Tuning a nanobody against a LytR/AlgR family response regulator

Covering oily side chains pays off only if the polar groups around them still find partners, and this site mixes the two closely. The target is a LytR/AlgR family response regulator transcription factor from Tellurirhabdus bombi, possibly a single domain of it, and the binder is a nanobody.

Target sequence: MKKDILVYLTGEGNYTWLHYLDGNKHLTAQTLKFLQTLLPNYIRIHKSILVNPACIRMIRAFPDSLSGAVVLHDGTELPVSRRRWASMRGQLMRTHYSMKPAYS

Starting nanobody: EVQLVESGGGLVQPGGSLRLSCAASGYTVSDYAMGWYRQAPGKGREFVAAILDSGITLYADSVKGRFTISRDNSKNTVYLQMNSLRAEDTAVYYCAAHRRGGDGMDYWGQGTQVTVSS

In silico complex, binder last:
């Protein structure tokens, strides 16, 4: 039995992909909205993306578009929608993630 | 028509263990998601653990490593094994079942009391 750390979730209609640290992913017949109620510490960064905050390596800001991205430990970048970026900056700062400009 | 009946609650000392059971009727435990929630006095109901249709399990951070959700399809029953119990685990524990791609749990049991006290 694999001991997998859940890294992020992506919604696809009424289904959700669960993405694990080992690269495996599993499809389940639950919506991202429902699964979010089971994962209250996870961060909804996009209408279709829910991310495990423990798996975030750093945050990139795009000041010109007032938006950002979450960078995972494997280098994967996941977009944060503009609306959610505005509301999430405070939450992300409280978790002490390193924040780097997009052009550094 | 759907009934969820919890059992296995009780009084236990800190560090002890209990196993909760949730027997379902009118609902097949592997069809969608099932889970456990709890409500302590003066607090809202909080998520504890879920087992999805695929068999994937999810846990609240406060219980990871101590609690294990499982199911037995032949007995149409879902379990919550609770180890290393703490005073803050004291609550009424509810079994819940999700019917389809809705936003929350659709069916609820009446609850079983778990009390962790020295």
């Amino acid at each position: 039995m694999k001991k997998d750390i859940l890294v992020y979730l992506t919604g696809e209609g009424n289904y959700t992909w669960l993405h694990y640290l080992d690269g495996n992913k599993h499809l389940t017949a639950q919506t991202l909205k429902f699964l979010q109620t089971l994962l209250p510490n996870y961060i909804r960064i996009h209408k279709s993306i829910l991310v495990n905050p423990a798996c975030i390596r750093m945050i990139r800001a795009f000041p010109d578009s007032l938006s950002g991205a979450v960078v995972l430990h494997d280098g994967t970048e996941l977009p944060v929608s503009r609306r959610r970026w505005a509301s999430m900056r405070g939450q992300l700062m409280r978790t002490h993630y390193s924040m780097k400009p997009a052009y550094s | 028509e759907v009934q969820l009946v919890e059992s296995g609650g009780g009084l236990v000392q800190p560090g002890g263990s209990l196993r909760l059971s949730c027997a379902a009727s009118g609902y097949t435990v592997s069809d969608y998601a099932m889970g456990w929630y709890r409500q302590a006095p003066g607090k809202g109901r909080e998520f504890v653990a879920a087992i999805l249709d695929s068999g994937i399990t999810l846990y609240a951070d406060s219980v990871k490593g101590r609690f294990t959700i499982s199911r037995d399809n032949s007995k149409n029953t879902v379990y919550l094994q609770m180890n290393s119990l703490r005073a803050e685990d004291t609550a009424v524990y509810y079994c819940a079942a999700h019917r389809r791609g809705g936003d929350g749990m659709d069916y609820w049991g009446q609850g079983t009391q778990v009390t962790v006290s020295s």

Residues are numbered sequentially along each chain, without an antibody numbering scheme. All structures and binding effects here are computed, and only experiments could confirm them.

On the target, a helix presents K33, F34, L35, T37 and L38, strands carry L18, Y20, H26, L27 and T28, and a loop holds A29, Q30 and T31. The nanobody meets them with A33 in CDR1, L52, D53, I56 and L58 in CDR2, and H98, D103 and M105 in CDR3. In the framework, F47 rests on target L38 and D61 hydrogen-bonds to target N41. Each round mutates the incumbent, the best design so far, and mutations always refer to the nanobody.

Round 1. S54->D changes a CDR2 serine that grazes target L27 and T28, while H98->W and G104->E change CDR3 residues that respectively press on and brush target F34. For this binder, the trio is predicted to hinder binding. W98 still meets F34 and new hydrogen bonds reach the target loop, but the nanobody loses D103's salt bridge to K33, M105's contact with F34 and L58's with L38. The larger side chains may unseat it from the helix.

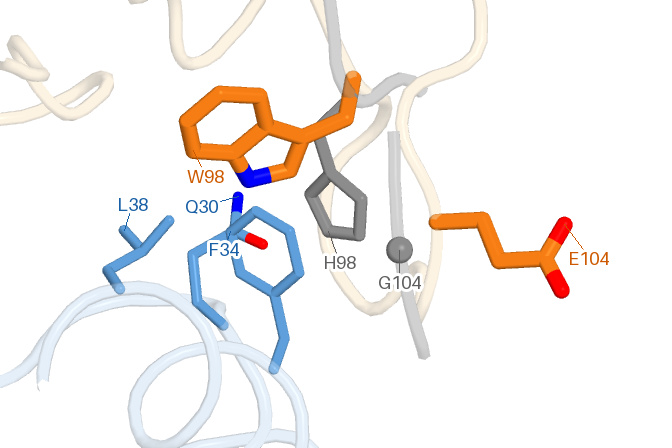
H98->W and G104->E near target Q30, F34 and L38, with old side chains in gray, new ones in orange and target residues in blue. Each close-up shows one of several predicted models, with close polar atoms joined by dashes; a bond that most other predictions lack is treated as absent in the text.

Round 2. Y32->K replaces a CDR1 tyrosine that skims target Q30, and D53->L removes a hydrogen bond to target T28. The variant is expected to lose affinity. K32 stays peripheral, and L53 only brushes A29 and Q30. Leucine cannot accept a hydrogen bond from threonine, which is the likeliest cost.

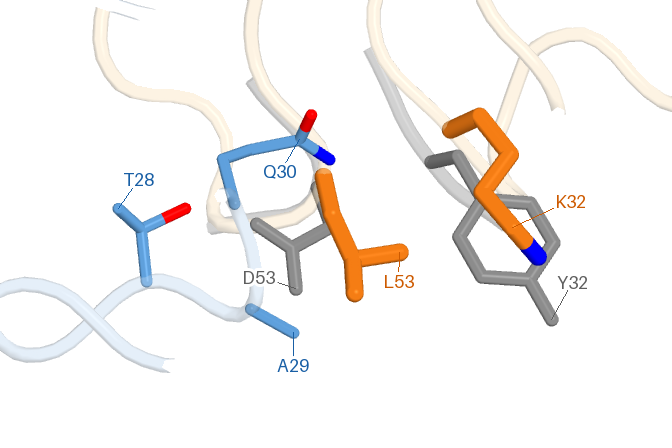
D53->L and Y32->K beside target T28, A29 and Q30.

Round 3. L52->Y enlarges the leucine lying against target T28 and L35, I56->V trims the isoleucine on target L18 and H26, and G102->R replaces a CDR3 glycine near target T31 and F34. Modelled affinity is far lower than the incumbent's. No reliable pose emerges, so there are no contacts to read, though tyrosine or arginine could be too large for these places.

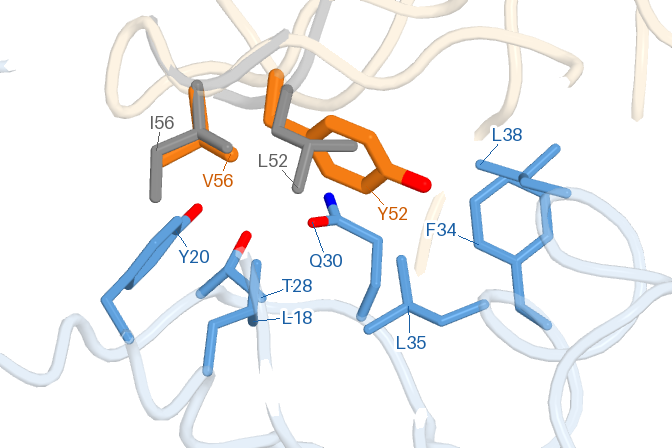
L52->Y and I56->V laid onto the earlier pose, near target L18, T28 and L35.

Round 4. A33->V enlarges the alanine against target Q30 and F34, D53->E lengthens the partner of target T28, and L58->H alters a contact with target L38. The computed call is a large loss. The variant has no trustworthy placement. Crowding, a displaced carboxylate and a polar ring against leucine are all possible causes.

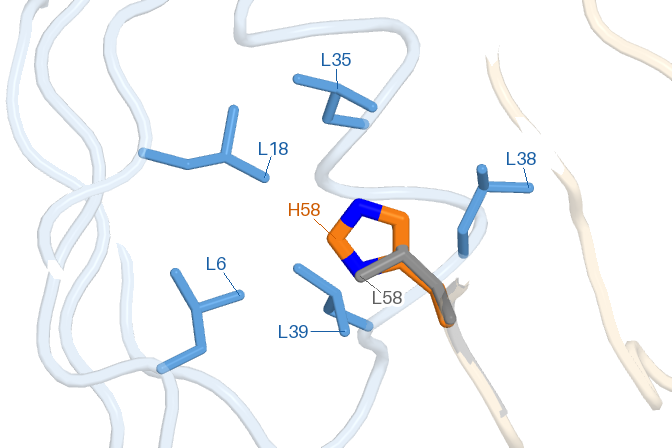
L58->H laid onto the earlier pose, among target L6, L18, L35, L38 and L39.

Round 5. L52->D changes the contact with target T28 and L35, I56->L reshapes the one with target L18 and H26, and G101->D alters a CDR3 glycine with no steady partner. Swapped into the incumbent, these mutations severely impair predicted binding. The pose is again uncertain. Burying a charge against L35 would be expensive, although the other mutations may contribute.

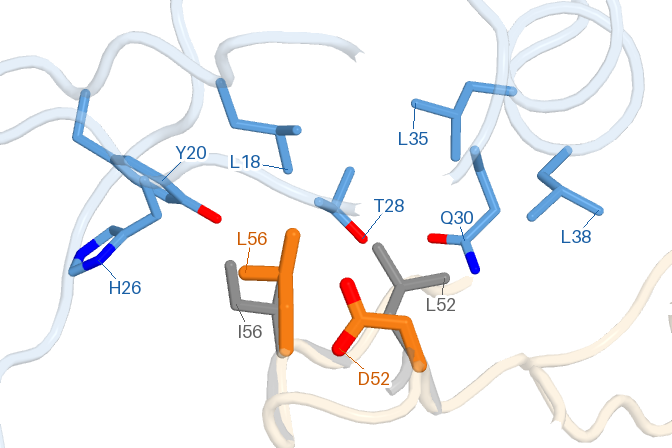
L52->D and I56->L laid onto the earlier pose, near target L18, H26, T28 and L35.

Round 6. Y32->G removes the ring skimming target Q30, I56->V shortens the side chain on target L18 and H26, and H98->N shrinks the one on target F34. Judged against the incumbent, the modelled hold is firmer, and all three mutations carry forward. V56 keeps H26 and N98 keeps F34. The target loop gains partners: nanobody D53 hydrogen-bonds to the A29 backbone, R100 leans on A29, and D103 hydrogen-bonds to T31. Less bulk may let the surfaces settle together, but no single mutation can be credited.

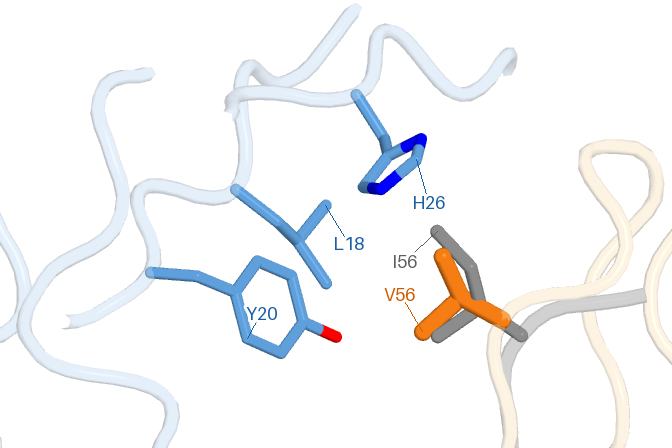
I56->V beside target L18, Y20 and H26.

Round 7. S54->D and G104->E alter light contacts with target L27 and T28 and with target F34, respectively, while V56->L extends the valine on target H26. The combination is predicted to hinder binding greatly. L56 lies on L18 and Y20 instead, and D53 loses its bond to the A29 backbone, suggesting that CDR2 has shifted.

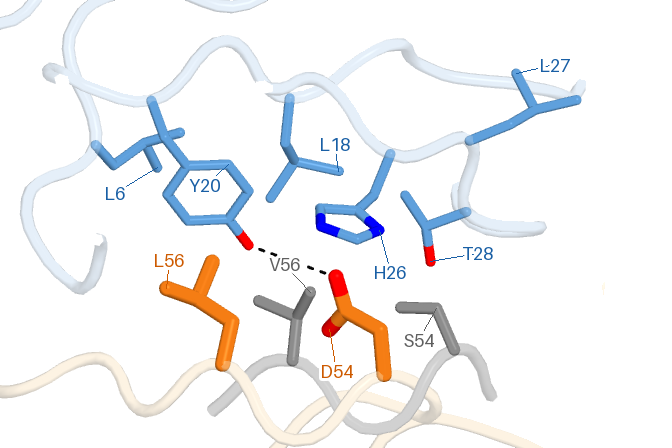
V56->L and S54->D near target L18, Y20, H26, L27 and T28.

Round 8. S54->D, at the edge of target L27 and T28, comes with T57->L, at a CDR2 position with no steady contact, and N98->W, on target F34. The variant is expected to lose much of its affinity. L57 finds no partner and W98 stays on F34, but nanobody A33 leaves Q30 and D53 loses its bonds to T28 and A29. A bulky ring or a second carboxylate beside D53 could disturb that region.

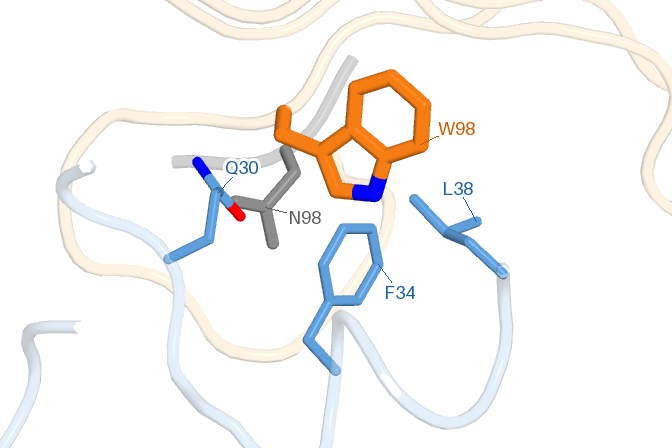
N98->W near target Q30, F34 and L38.

Round 9. V29->I changes a CDR1 residue with no lasting target contact, alongside S54->D by target L27 and T28 and N98->W on target F34. Computed affinity falls far below the incumbent's. I29 stays out of the interface, and nanobody M105 loses F34, perhaps because W98 competes for the same ring.

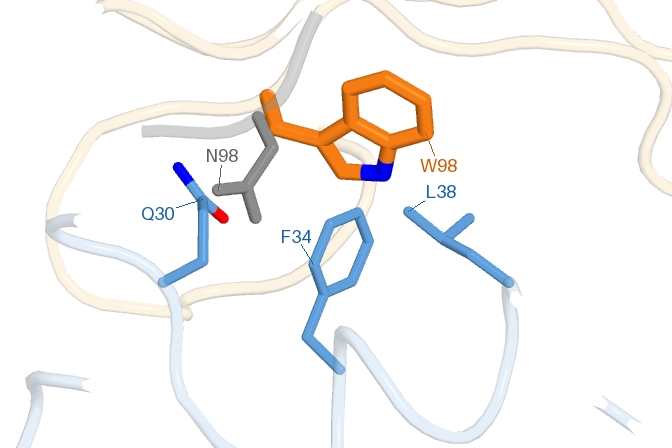
N98->W against target F34, with Q30 and L38 nearby.

Round 10. S54->D, V56->L and N98->W together alter the contacts with target L27 and T28, H26, and F34, in that order. The predicted call is a heavy loss. No dependable pose is found, so contacts cannot explain it, though each mutation has already appeared in a weaker variant.

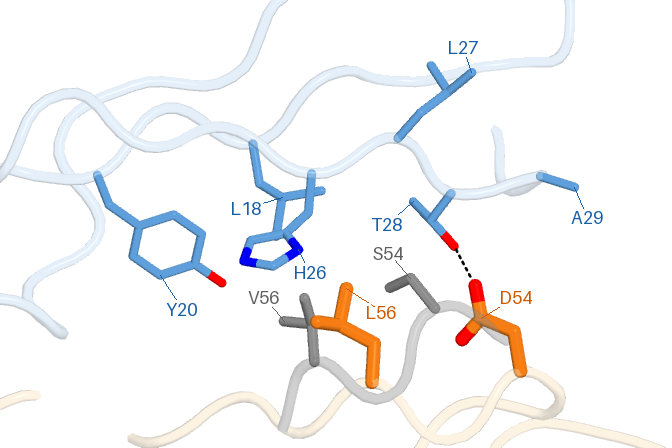
V56->L and S54->D near target L18, Y20, H26 and T28.

Round 11. S54->D, beside target L27 and T28, is paired with just N98->W, on target F34. In the incumbent, this pair sharply impairs modelled binding. D54 now presses on H26, and W98 on both Q30 and F34, so added contact is no guarantee of improvement. The contacts leave the loss unexplained, but this pair could account for the preceding three rounds.

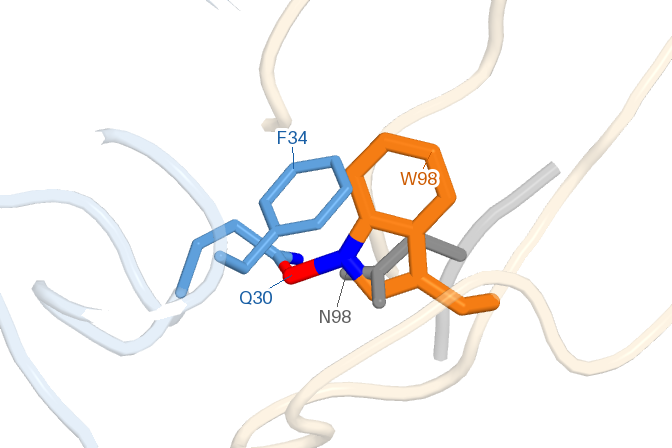
N98->W against target Q30 and F34.

Round 12. S54->D and G104->E change the serine grazing target L27 and T28 and the glycine grazing target F34. The predicted hold is looser than the incumbent's. Neither acid makes a firm contact, and nanobody V56 slips off H26. Round 7 differs only by V56->L and fares worse, so leucine appears to add its own penalty in this setting.

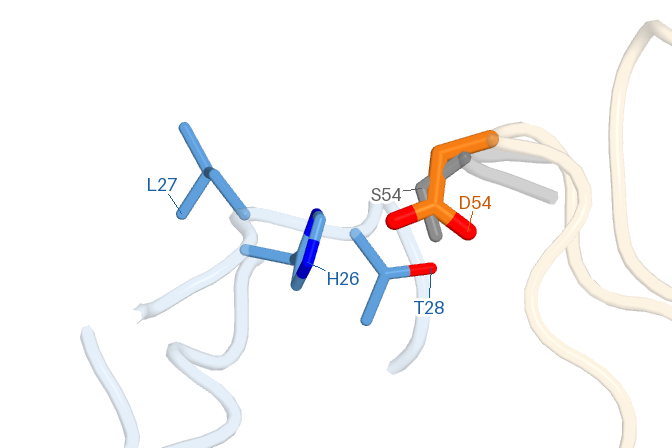
S54->D beside target H26, L27 and T28.

Round 13. A50->L enlarges a CDR2 alanine just reaching target L38, G102->D replaces the glycine near target T31 and F34, and D103->T removes the acid bonded to target T31 and K33. For this binder, the set is computed to hinder binding. L50 meets F34 and L38, and D102 hydrogen-bonds to T31 and the F34 backbone. However, the salt bridge is gone, and nanobody A33, L52 and L58 lose F34, L35 and L38, respectively. The new contacts apparently do not repay the old.

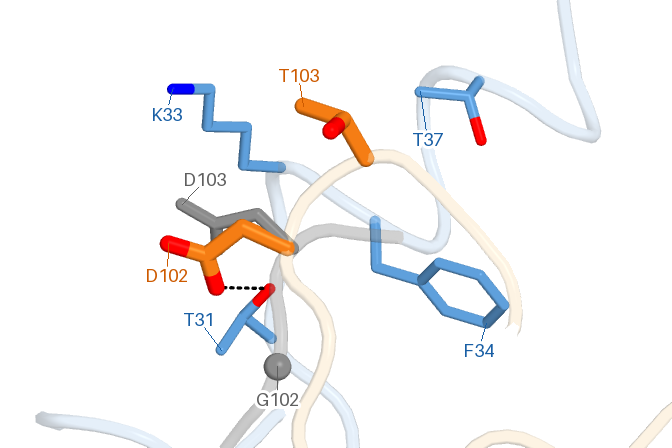
G102->D and D103->T near target T31, K33, F34 and T37.

Round 14. G32->Y restores the starting tyrosine at the fringe of target Q30, together with S54->D by target L27 and T28. The variant is expected to lose affinity. Both new side chains touch only lightly, while nanobody D53 and R100 give up the links to A29 gained in round 6. Either mutation might unsettle the fit against that loop.

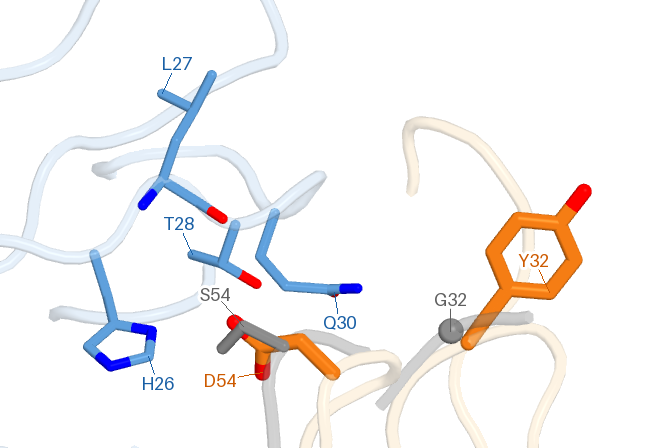
S54->D and G32->Y near target H26, L27, T28 and Q30.

Round 15. G32->E adds an acid at the fringe of target Q30, and V56->D puts another in place of the valine on target H26. Modelled affinity is higher, and this variant becomes the incumbent. D56 lies against L18, Y20 and H26 and hydrogen-bonds to the last two, although R100 loses A29 and D103 loses T31. Tyrosine and histidine can both donate to a carboxylate, so D56 is the likelier source of the gain. E32 hardly touches the target, but its effect is not tested separately.

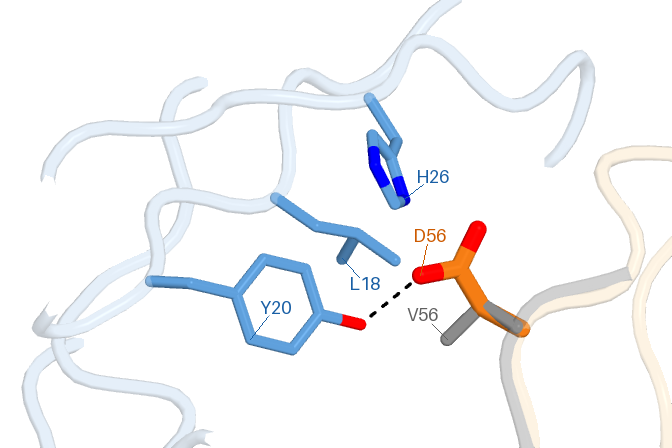
V56->D beside target L18, Y20 and H26.

Round 16. L52->N makes the contact with target T28 and L35 polar, and D53->N neutralizes the acid bonded to target T28 and the A29 backbone. The computed call is a large loss. No convincing pose remains. The amides are similar in size to what they replace, which suggests that greasiness at 52, charge at 53, or both matter.

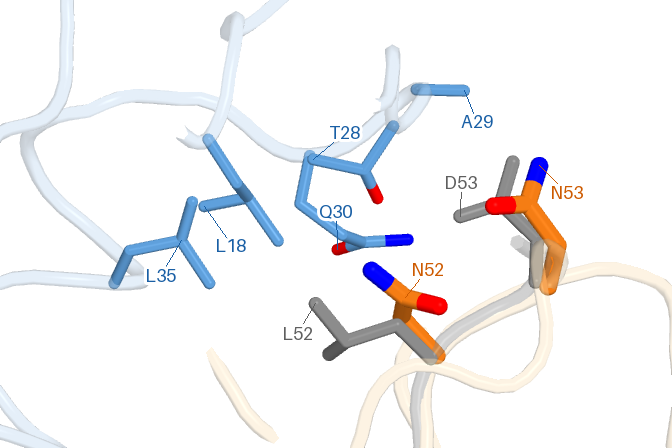
L52->N and D53->N laid onto the earlier pose, near target T28, A29 and L35.

Round 17. A33->I enlarges the contact with target Q30 and F34, D53->Y replaces the partner of target T28 and A29, and G104->I adds bulk near target F34. Swapped in together, they badly impair predicted binding. I33 keeps the alanine's partners and I104 only skims F34, while Y53 merely brushes Q30. Losing the aspartate's hydrogen bonds is the most evident cost.

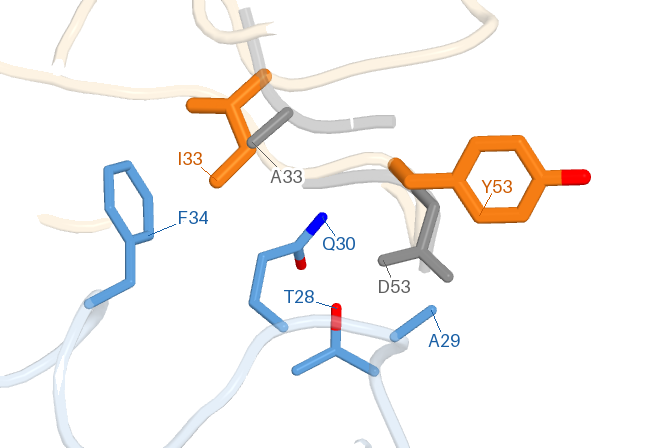
D53->Y and A33->I near target T28, A29, Q30 and F34.

Round 18. D56->I returns the starting residue to the position on target L18, Y20 and H26, and N98->Q lengthens the amide on target F34. Against the incumbent, the modelled hold is looser. Q98 gains a hydrogen bond to Q30, but I56 only grazes the strands, A33 leaves Q30, and D53 loses its bonds to T28 and A29. This fits the idea that D56 helps seat CDR2, though Q98 may share the blame.

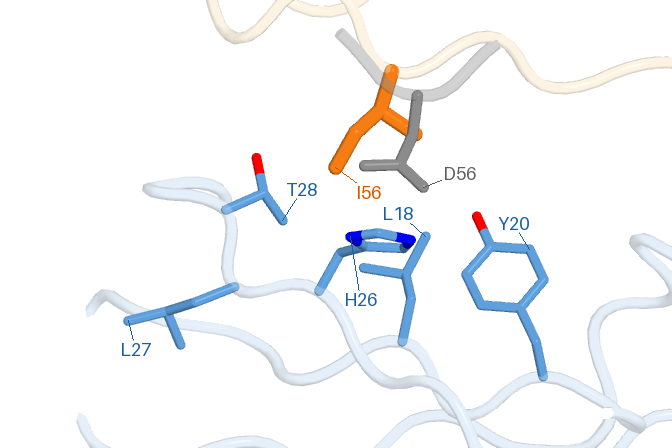
D56->I beside target L18, Y20, H26, L27 and T28.

The best design overall comes from round 15 and differs from the start by Y32->E, I56->D and H98->N. It is predicted to bind far better than the starting nanobody, with a confidently modelled interface.

Final nanobody: EVQLVESGGGLVQPGGSLRLSCAASGYTVSDEAMGWYRQAPGKGREFVAAILDSGDTLYADSVKGRFTISRDNSKNTVYLQMNSLRAEDTAVYYCAANRRGGDGMDYWGQGTQVTVSS

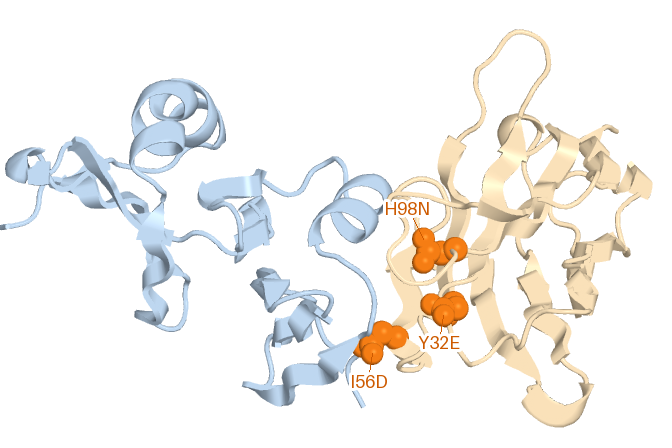
The whole final complex, with the target in pale blue, the nanobody in pale orange and side chains that differ from the start as orange spheres.

The predictions favor a nanobody that covers the target's helix with nonpolar side chains: L52 on L35, F47 and L58 on L38, and A33 and M105 on F34, joined there by a compact N98. Around this patch they favor aspartates with definite partners: D53 for target T28 and the A29 backbone, D56 for Y20 and H26, D103 for K33, and D61 for N41. Position 32 stays peripheral, and both improved designs lack its tyrosine.

They disfavor replacing L52 or D53, enlarging A33, giving up the K33 salt bridge, and placing leucine at 56, tryptophan at 98 or larger residues at 104. Aspartate at 54, which finds no hydrogen-bond partner, appears only in weaker variants. Because mutations come in groups, these cautions are inferences, but the predictions consistently favor modest side chains that preserve the existing fit, with acids placed where the target can answer them.